# Nanobody variants against a helical face of a bacterial toxin

The nanobody covers a mostly helical surface of its target, a bacterial toxin, with a short strand along one edge. Aliphatic side chains and a tryptophan offer hydrophobic contact there, interspersed with several aspartates and an arginine.

Target sequence: MSSGKTRQYRLSPRALSDLDDIWRYTAETRSIEQADQYIDELVRMLATIAAMPTLARECSEFTPPVRIHLHEGRLIVYRIADDHVAILRLLGGRQDWVSILKSADL

Starting nanobody (VHH): EVQLVESGGGLVQPGGSLTLSCAASGFTGDYIYQAWYRQAPGKKRELVAAIYLGGDTFYMDSVKGRFTISRDNAKNSVYLQMNSLRAEDTAVYYCARKNVNGTATISWGQGTLVTVSS

The predicted pose of the binder on its target:
């Protein structure tokens, strides 16, 4: 039945680049082990979002509308597609993410 | 999931060279880096070199200028060119891939032994 189906997420090219940047920054400032651990944590959250995609409300103030989930200072920007959850960006709270999202064609 | 197979290890004299190869098969999903790790007897596994998604590279200090990591996407292969080998480079070398699809995991090869000895 439908409850046995697990919706999957897909990373946009930019979101995959965001993860790579996060790993490199964390490895440089803390440790490789902590960088791997943090990526593991983020990927677990992406899987959680895929399982419960309406967890965050749709933000119509952006074009096209997106959903934004905050996880320990990291903004996970996504949208719900027909057969998957599209992860668009993983942004830091210190970035000007409003300007980034308003200027981007996601 | 992805299978990684290393080759190219062996016995070499100090100052010598070896090229390690890592062929990937059966792979699905996204990854953020491919890397070579090594483990000497009685020590923890350590990162030797990595090549990131965008092509940038990382090297541990003791191998900079001597080792070069490269990638051939058409062959799904990653290489480690090791030059000016030293006794302290003796270790089992492992190919690794940091997956980011579904569950974040590191896929490991079985390892290839490099022995640098007179």
């Amino acid at each position: 039945m439908s409850s046995g189906k697990t919706r999957q997420y897909r990373l946009s090219p930019r979101a995959l680049s965001d993860l790579d940047d996060i790993w490199r920054y964390t490895a440089e400032t803390r440790s490789i082990e902590q960088a791997d651990q943090y990526i593991d944590e983020l990927v677990r959250m992406l899987a959680t979002i895929a399982a419960m995609p309406t967890l965050a409300r749709e933000c119509s103030e952006f074009t096209p509308p997106v959903r934004i989930h905050l996880h320990e200072g990291r903004l996970i920007v996504y949208r719900i597609a027909d057969d998957h959850v599209a992860i668009l960006r993983l942004l830091g709270g210190r970035q000007d993410w409003v300007s980034i999202l308003k200027s981007a064609d996601l | 999931e992805v299978q990684l197979v290393e080759s190219g290890g062996g016995l070499v004299q100090p100052g010598g060279s070896l090229t390690l190869s890592c062929a990937a098969s059966g792979f699905t999903g996204d990854y953020i880096y491919q890397a070579w790790y090594r483990q000497a007897p009685g020590k923890k596994r350590e990162l030797v070199a990595a090549i990131y998604l965008g092509g940038d590279t990382f090297y541990m200090d003791s191998v900079k200028g001597r080792f070069t990591i490269s990638r051939d996407n058409a062959k799904n292969s990653v290489y480690l060119q090791m030059n000016s080998l030293r006794a302290e480079d003796t270790a089992v070398y492992y190919c690794a891939r940091k997956n980011v699809n579904g569950t974040a995991t590191i896929s490991w090869g079985q390892g290839t032994l490099v022995t640098v000895s007179s």

All structures and all shifts in binding described here are computed, and none has been checked by experiment. Numbering is sequential along each chain and follows no antibody scheme.

At the start, CDR1 lies against target L16, L19, W23 and I39, and CDR2 reaches target W23 and R24. CDR3 meets target D36, D40 and V43, and its backbone hydrogen-bonds to Y9 in the target's strand. Each variant is built on and compared with the current lead, initially the starting design. All changes are in the binder.

## 1. I32L and N101S

Binder I32 in CDR1 rests against target L19, D20, W23 and I39, while N101 in CDR3 only grazes target Y9. The variant ranks better and becomes the current lead. Both new residues keep the same partners, so the contacts do not explain the gain. Leucine may fit the site more comfortably, but neither change is tested alone.

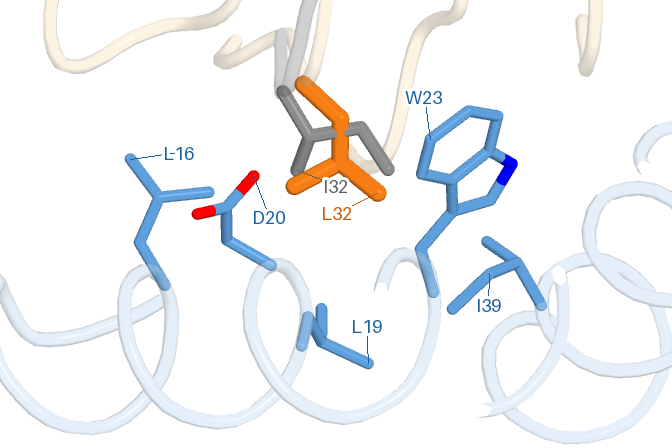
I32L beside target L19, D20, W23 and I39, with the old side chain gray, the new one orange and target residues blue. The close-ups each come from a single predicted structure, whose polar contacts are dashed; only those that persist from model to model count as bonds in the text.

## 2. D56G and T105R

D56 in CDR2 forms a salt bridge with target R24, and T105 in CDR3 has no lasting contact. The pair is predicted to be advantageous and is carried forward. G56 gives up the bridge, while R105 reaches target D40 and V43. A long, positive side chain near an aspartate plausibly outweighs the loss, though glycine could also contribute.

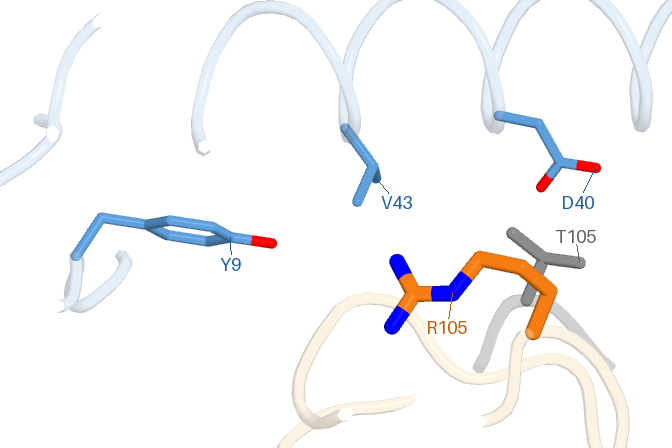
T105R with target Y9, D40 and V43.

## 3. L53M and F58L

In CDR2, L53 touches target L16 and F58 touches target I32. The changes are predicted to be tolerated, with about the same rank, so the current lead stays. Both contacts persist, M53 also reaches target D20, and binder K98 gains a salt bridge to target D36. Added contacts evidently need not improve a design.

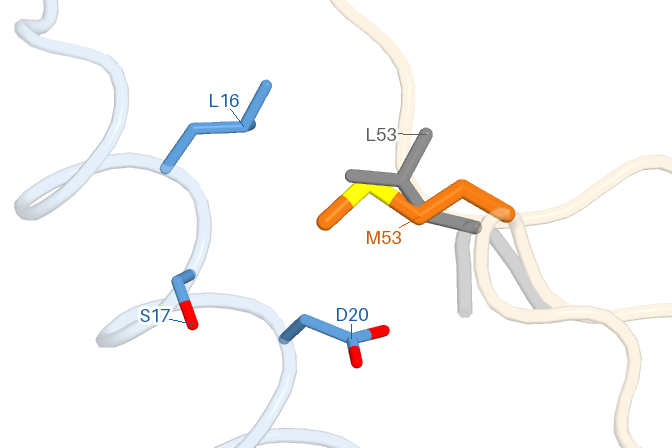
L53M near target L16, S17 and D20.

## 4. D30V and V100K

D30 in CDR1 leans on target L16. V100 in CDR3 sits among target L11, L19 and V43, its backbone hydrogen-bonded to target Y9. This variant ranks far worse and is dropped. No reliable placement emerges for the binder. Burying a lysine charge among hydrophobic residues is a likely cause, although D30V may share the blame.

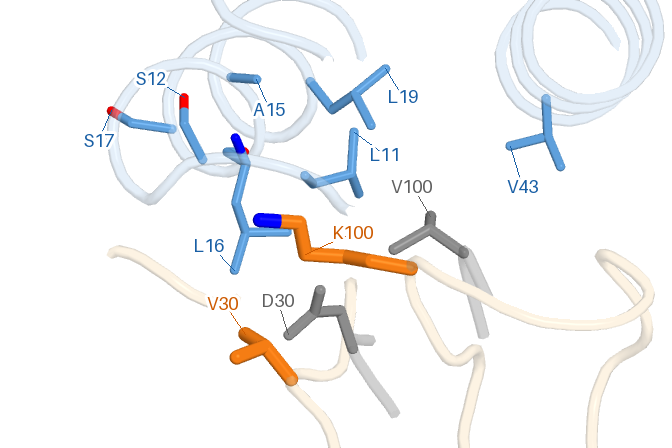
V100K and D30V laid onto the earlier design's pose, near target L11, L16, L19 and V43.

## 5. D30M and K98F

Binder D30 contacts target L16, while K98 in CDR3 lies along target D36 and forms a salt bridge with target D40. The combination is predicted to be severely damaging and is not kept. Its binding geometry is uncertain. Phenylalanine cannot pair with an aspartate, which may matter, but its effect is entangled with that of D30M.

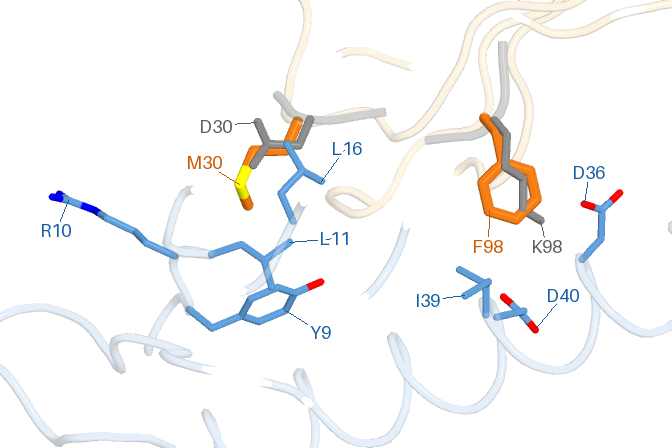
K98F and D30M with target L11, L16, D36, I39 and D40.

## 6. K98R and R105P

Binder K98 and R105 both meet target D40, with K98 also touching target D36 and R105 target V43. The variant ranks far worse than the current lead. R98 forms salt bridges with both aspartates, yet P105 hardly reaches D40. Lost contact at 105 or proline's backbone restriction could be responsible, as could the bulkier group at 98.

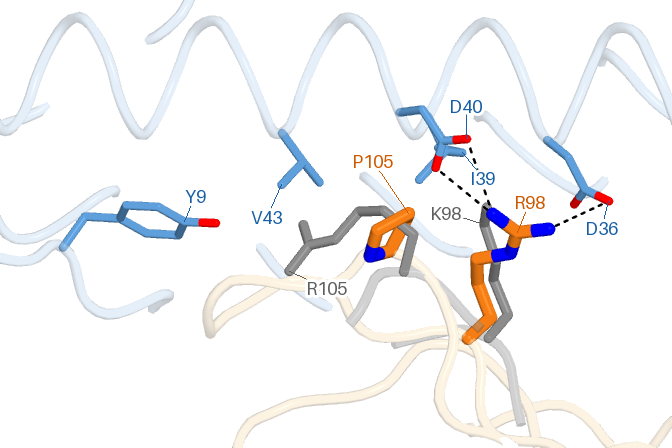
K98R and R105P facing target D36, D40 and V43.

## 7. K98Y

Only binder K98, which touches target D36 and pairs with target D40, changes here. Tyrosine is predicted to be highly damaging, and lysine stays. The complex cannot be modelled with confidence. This single change isolates position 98 and suggests that a slender, positive side chain suits the acidic patch better than a neutral ring.

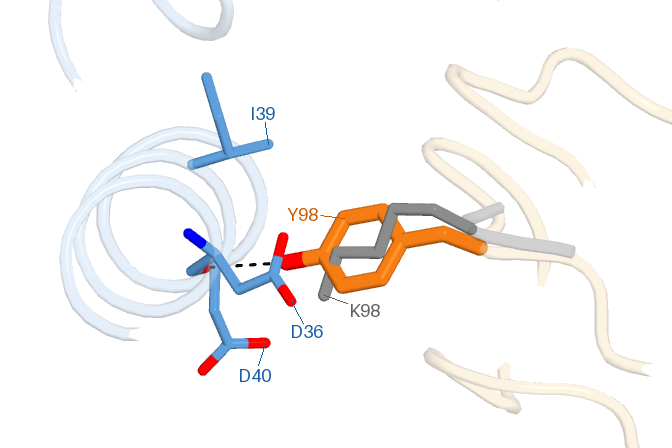
K98Y beside target D36, I39 and D40.

## 8. K98R and R105T

The changes again replace binder K98, next to target D36 and D40, and binder R105, next to target D40 and V43. The result ranks far worse and is set aside. R98 keeps the D40 salt bridge and hydrogen-bonds to the D36 backbone, while T105 only brushes D40. Proline's rigidity is therefore unlikely to be the whole explanation for variant 6.

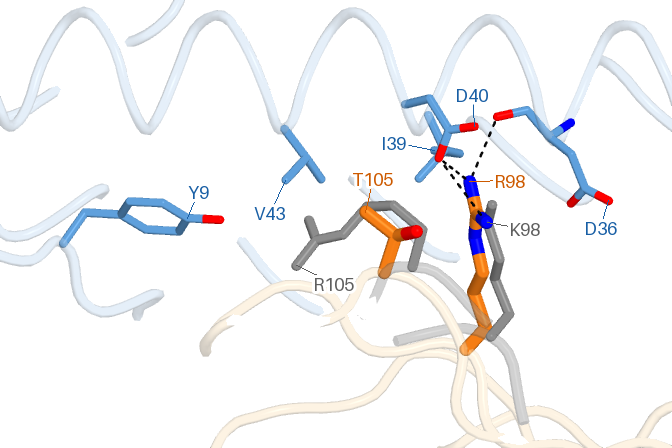
K98R and R105T with target D36, D40 and V43.

## 9. R105H

Binder R105 lies across target D40 and V43. With histidine there the design ranks worse, so arginine remains. H105 makes no stable contact, and binder V100 loses target L19, although binder G102 and A104 gain contacts with target Y9 and V43, respectively. Histidine, shorter and mostly neutral, probably lacks the reach and charge to engage D40.

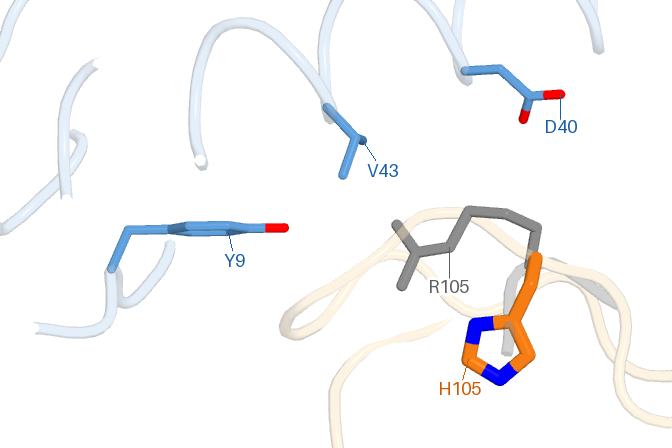
R105H near target Y9, D40 and V43.

## 10. L32V and R105F

Binder L32 nestles among target L19, D20, W23 and I39, and binder R105 covers target D40 and V43. Together the changes are predicted to be damaging, and neither is kept. V32 retains only L19 and F105 has no steady partner, while other CDR3 contacts rearrange. Valine seems too short for its site, and losing arginine probably adds to the cost.

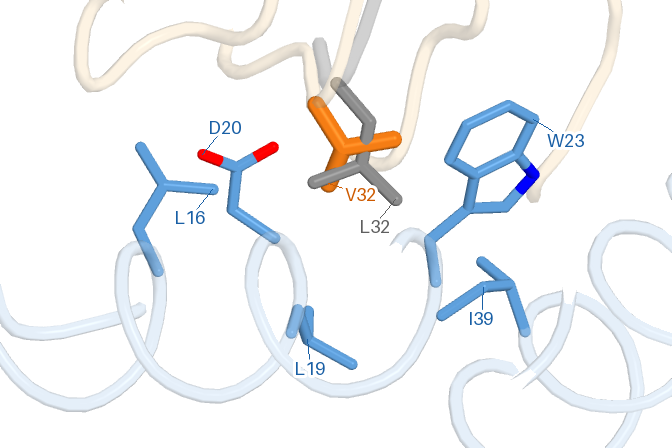
L32V among target L19, D20, W23 and I39.

## 11. Y33F and K98V

Y33 in CDR1 touches target W23 and hydrogen-bonds to target D36, near the bridge from binder K98 to target D40. The variant ranks far worse, leaving the current lead in place. It yields no trustworthy pose. Removing both the hydroxyl and the positive charge likely leaves these aspartates without polar partners.

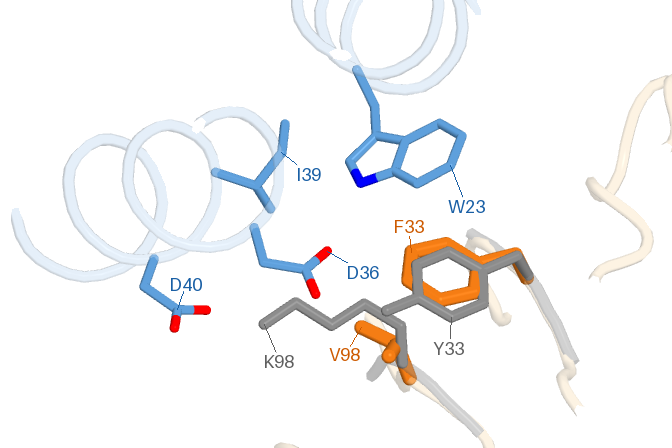
Y33F and K98V laid onto the earlier design's pose, with target W23, D36, I39 and D40.

## 12. L32Y and F58I

Binder L32 occupies the site lined by target L19, D20, W23 and I39, while binder F58 rests on target I32. The pair is predicted to be strongly damaging and is discarded. The binder's position is unresolved. Tyrosine may be too large for the leucine site, though F58I cannot be excluded.

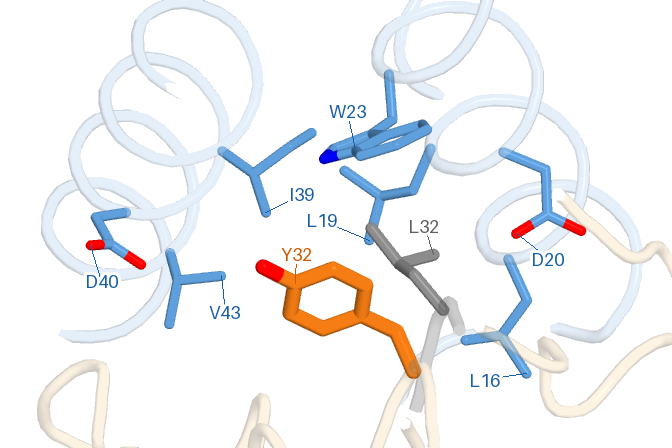
L32Y with target L19, D20, W23 and I39.

## 13. L32F

Binder L32, in contact with target L19, D20, W23 and I39, now changes alone. Phenylalanine ranks worse, and leucine is retained. The binder shifts, leaving F32 without a steady contact. Binder Y31 picks up target Y9 and L11, which binder V100 loses, and binder D30 leaves target L16. The site apparently cannot hold a ring in the original arrangement.

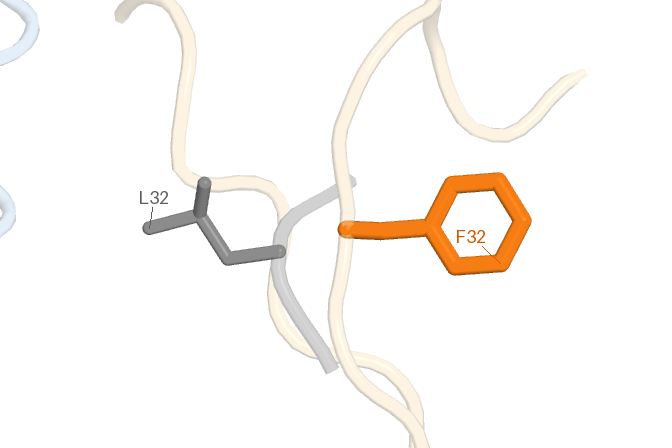
L32F, with the old binder laid onto the new pose and no target residue close enough to be drawn.

## 14. L32E and Y33G

These CDR1 neighbours share target W23, with L32 also meeting target L19, D20 and I39, and Y33 bonding to target D36. The variant ranks far worse and goes no further. No dependable complex is obtained. Glutamate would bring negative charge into a largely hydrophobic site beside D20, and glycine removes both ring and hydroxyl, so either could be at fault.

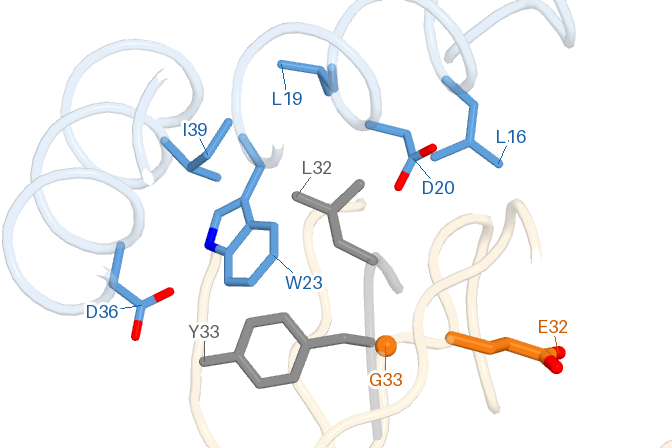
L32E and Y33G laid onto the earlier design's pose, near target L19, D20, W23, D36 and I39.

## 15. Y52T

Y52 in CDR2 lies against target W23 and R24. Threonine is predicted to be advantageous, and this variant becomes the current lead. T52 keeps both partners and hydrogen-bonds to target D20, as does the backbone of binder G54. Binder F58 gains target A27 and E28, while binder K98, V100 and R105 lose their packing against target D36, L19 and D40, respectively. A smaller polar residue probably lets CDR2 settle closer to the helix.

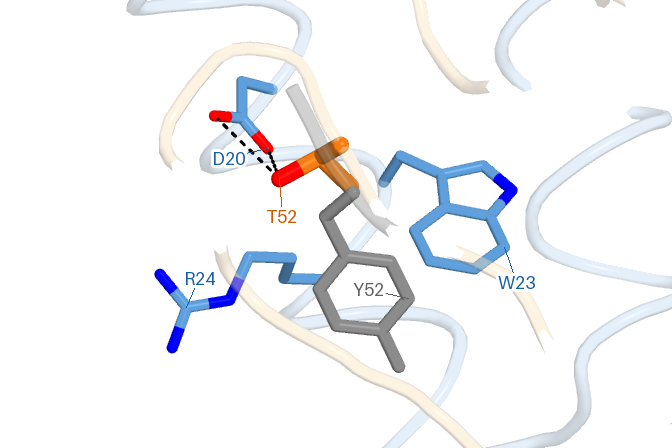
Y52T beside target D20, W23 and R24.

## 16. F58K and K98Y

Binder F58 now spans target W23, A27, E28 and I32, and binder K98 pairs with target D40. The variant ranks worse and is not adopted. K58 keeps only target I32, Y98 trades the salt bridge for contacts with target D36 and I39, and binder T52 loses its hydrogen bond to target D20. Unlike in variant 7, tyrosine finds a place, even bonding to the D36 backbone, but this seems not to offset the losses.

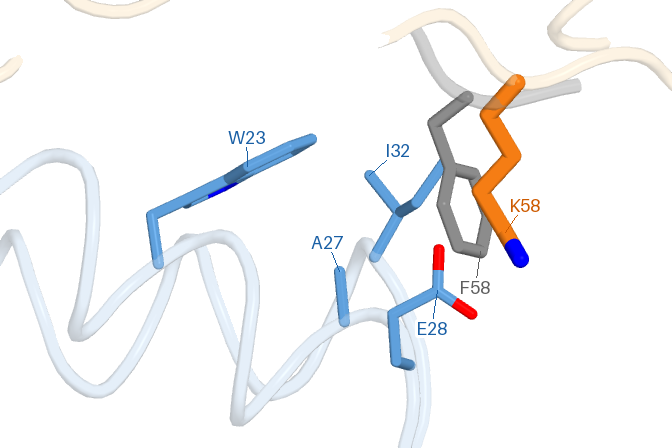
F58K with target W23, A27, E28 and I32.

## 17. L32Y and Y33N

Binder L32 contacts target L19, D20, W23 and I39, and binder Y33 engages target W23 and D36. These changes are predicted to be very damaging, so the current lead stands. Y32 holds only W23 and I39, and N33 scarcely reaches either former partner. Binder K98 swaps its salt bridge from target D40 to D36, and binder L53 and G102 lose contacts. Extra bulk at 32 and less at 33 may together unsettle the neighbouring loops.

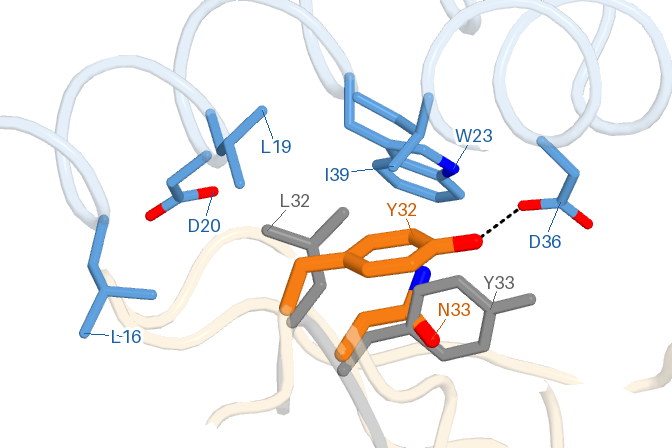
L32Y and Y33N near target L19, D20, W23, D36 and I39.

## 18. L53F and S101G

Binder L53 sits against target L16, and binder S101 skims target Y9. The variant ranks about the same, so the changes appear tolerated but are not carried forward. F53 and G101 reproduce the old contacts. Along with variant 3, this suggests that position 53 accepts a range of hydrophobic shapes.

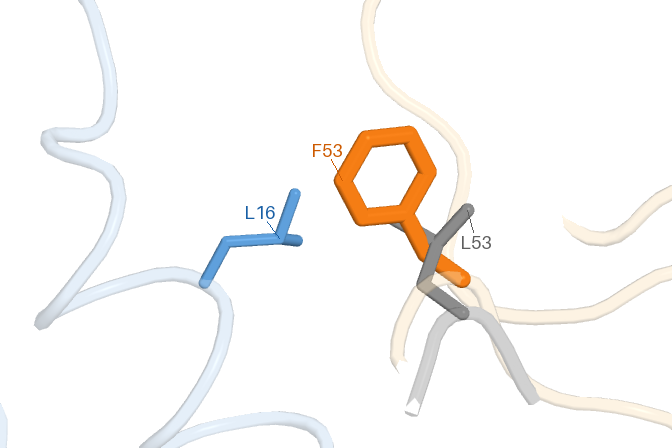
L53F beside target L16.

## 19. Y33W and T52N

Binder Y33 touches target W23 and hydrogen-bonds to target D36, while binder T52 bonds to target D20 and touches target W23 and R24. The pair ranks better and is kept. W33 preserves the tyrosine's interactions, and N52 keeps the D20 bond and W23 contact but releases R24. Binder L53 now meets D20 through packing and a backbone hydrogen bond. A broader ring and fuller bonding around D20 may both help, but their shares cannot be separated.

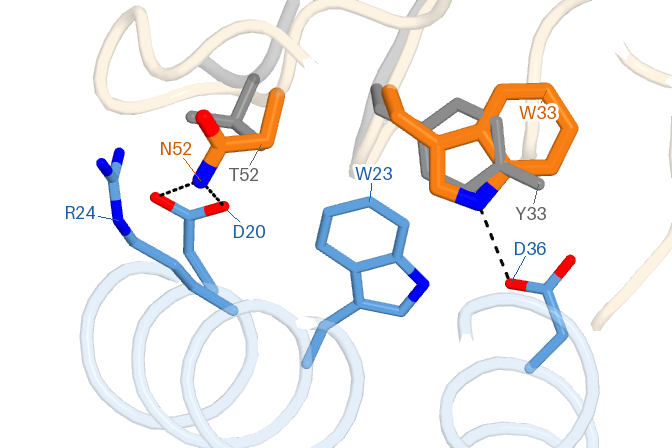
T52N and Y33W with target D20, W23, R24 and D36.

## What the predictions favor

Variant 19 is the best overall, ranking far better than the start, with a confidently predicted interface. It carries I32L, Y33W, Y52N, D56G, N101S and T105R.

Final sequence: EVQLVESGGGLVQPGGSLTLSCAASGFTGDYLWQAWYRQAPGKKRELVAAINLGGGTFYMDSVKGRFTISRDNAKNSVYLQMNSLRAEDTAVYYCARKNVSGTARISWGQGTLVTVSS

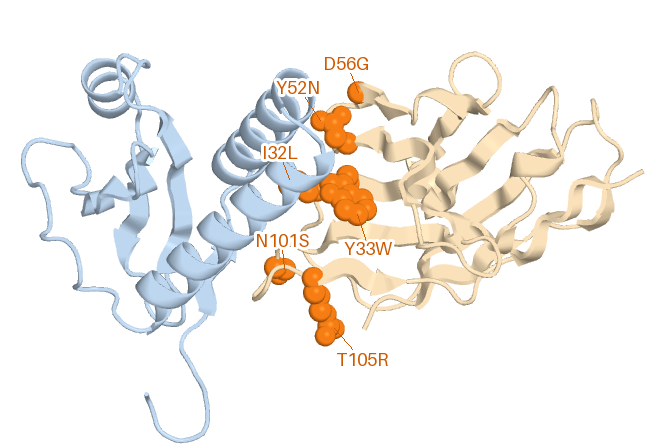
The final complex, with the target pale blue, the binder pale orange and side chains that differ from the start as orange spheres.

Around target L19, W23 and I39, the predictions favor leucine at binder position 32, next to an aromatic residue at 33 that can hydrogen-bond to target D36. In CDR2 they favor a small polar residue at 52, which joins the loop backbone in bonding to target D20. Binder F58 and framework L47 cover target I32, while binder positions 53 and 101 appear permissive.

In CDR3, the predictions favor lysine at 98 opposite target D40. Arginine at 105 outranks histidine, although it is not among the final design's main contacts. The best design also keeps V100 and A104 against target V43, with the backbone of binder V100 and G102 bonded to target Y9.

The clearest things to avoid are a ring at binder position 32 and a neutral aromatic residue in place of K98. Charge at 32 or 100, a shortened residue at 32 or 33, lysine at 58 and even arginine at 98 also accompany weaker predicted binding, though only in combination with other changes.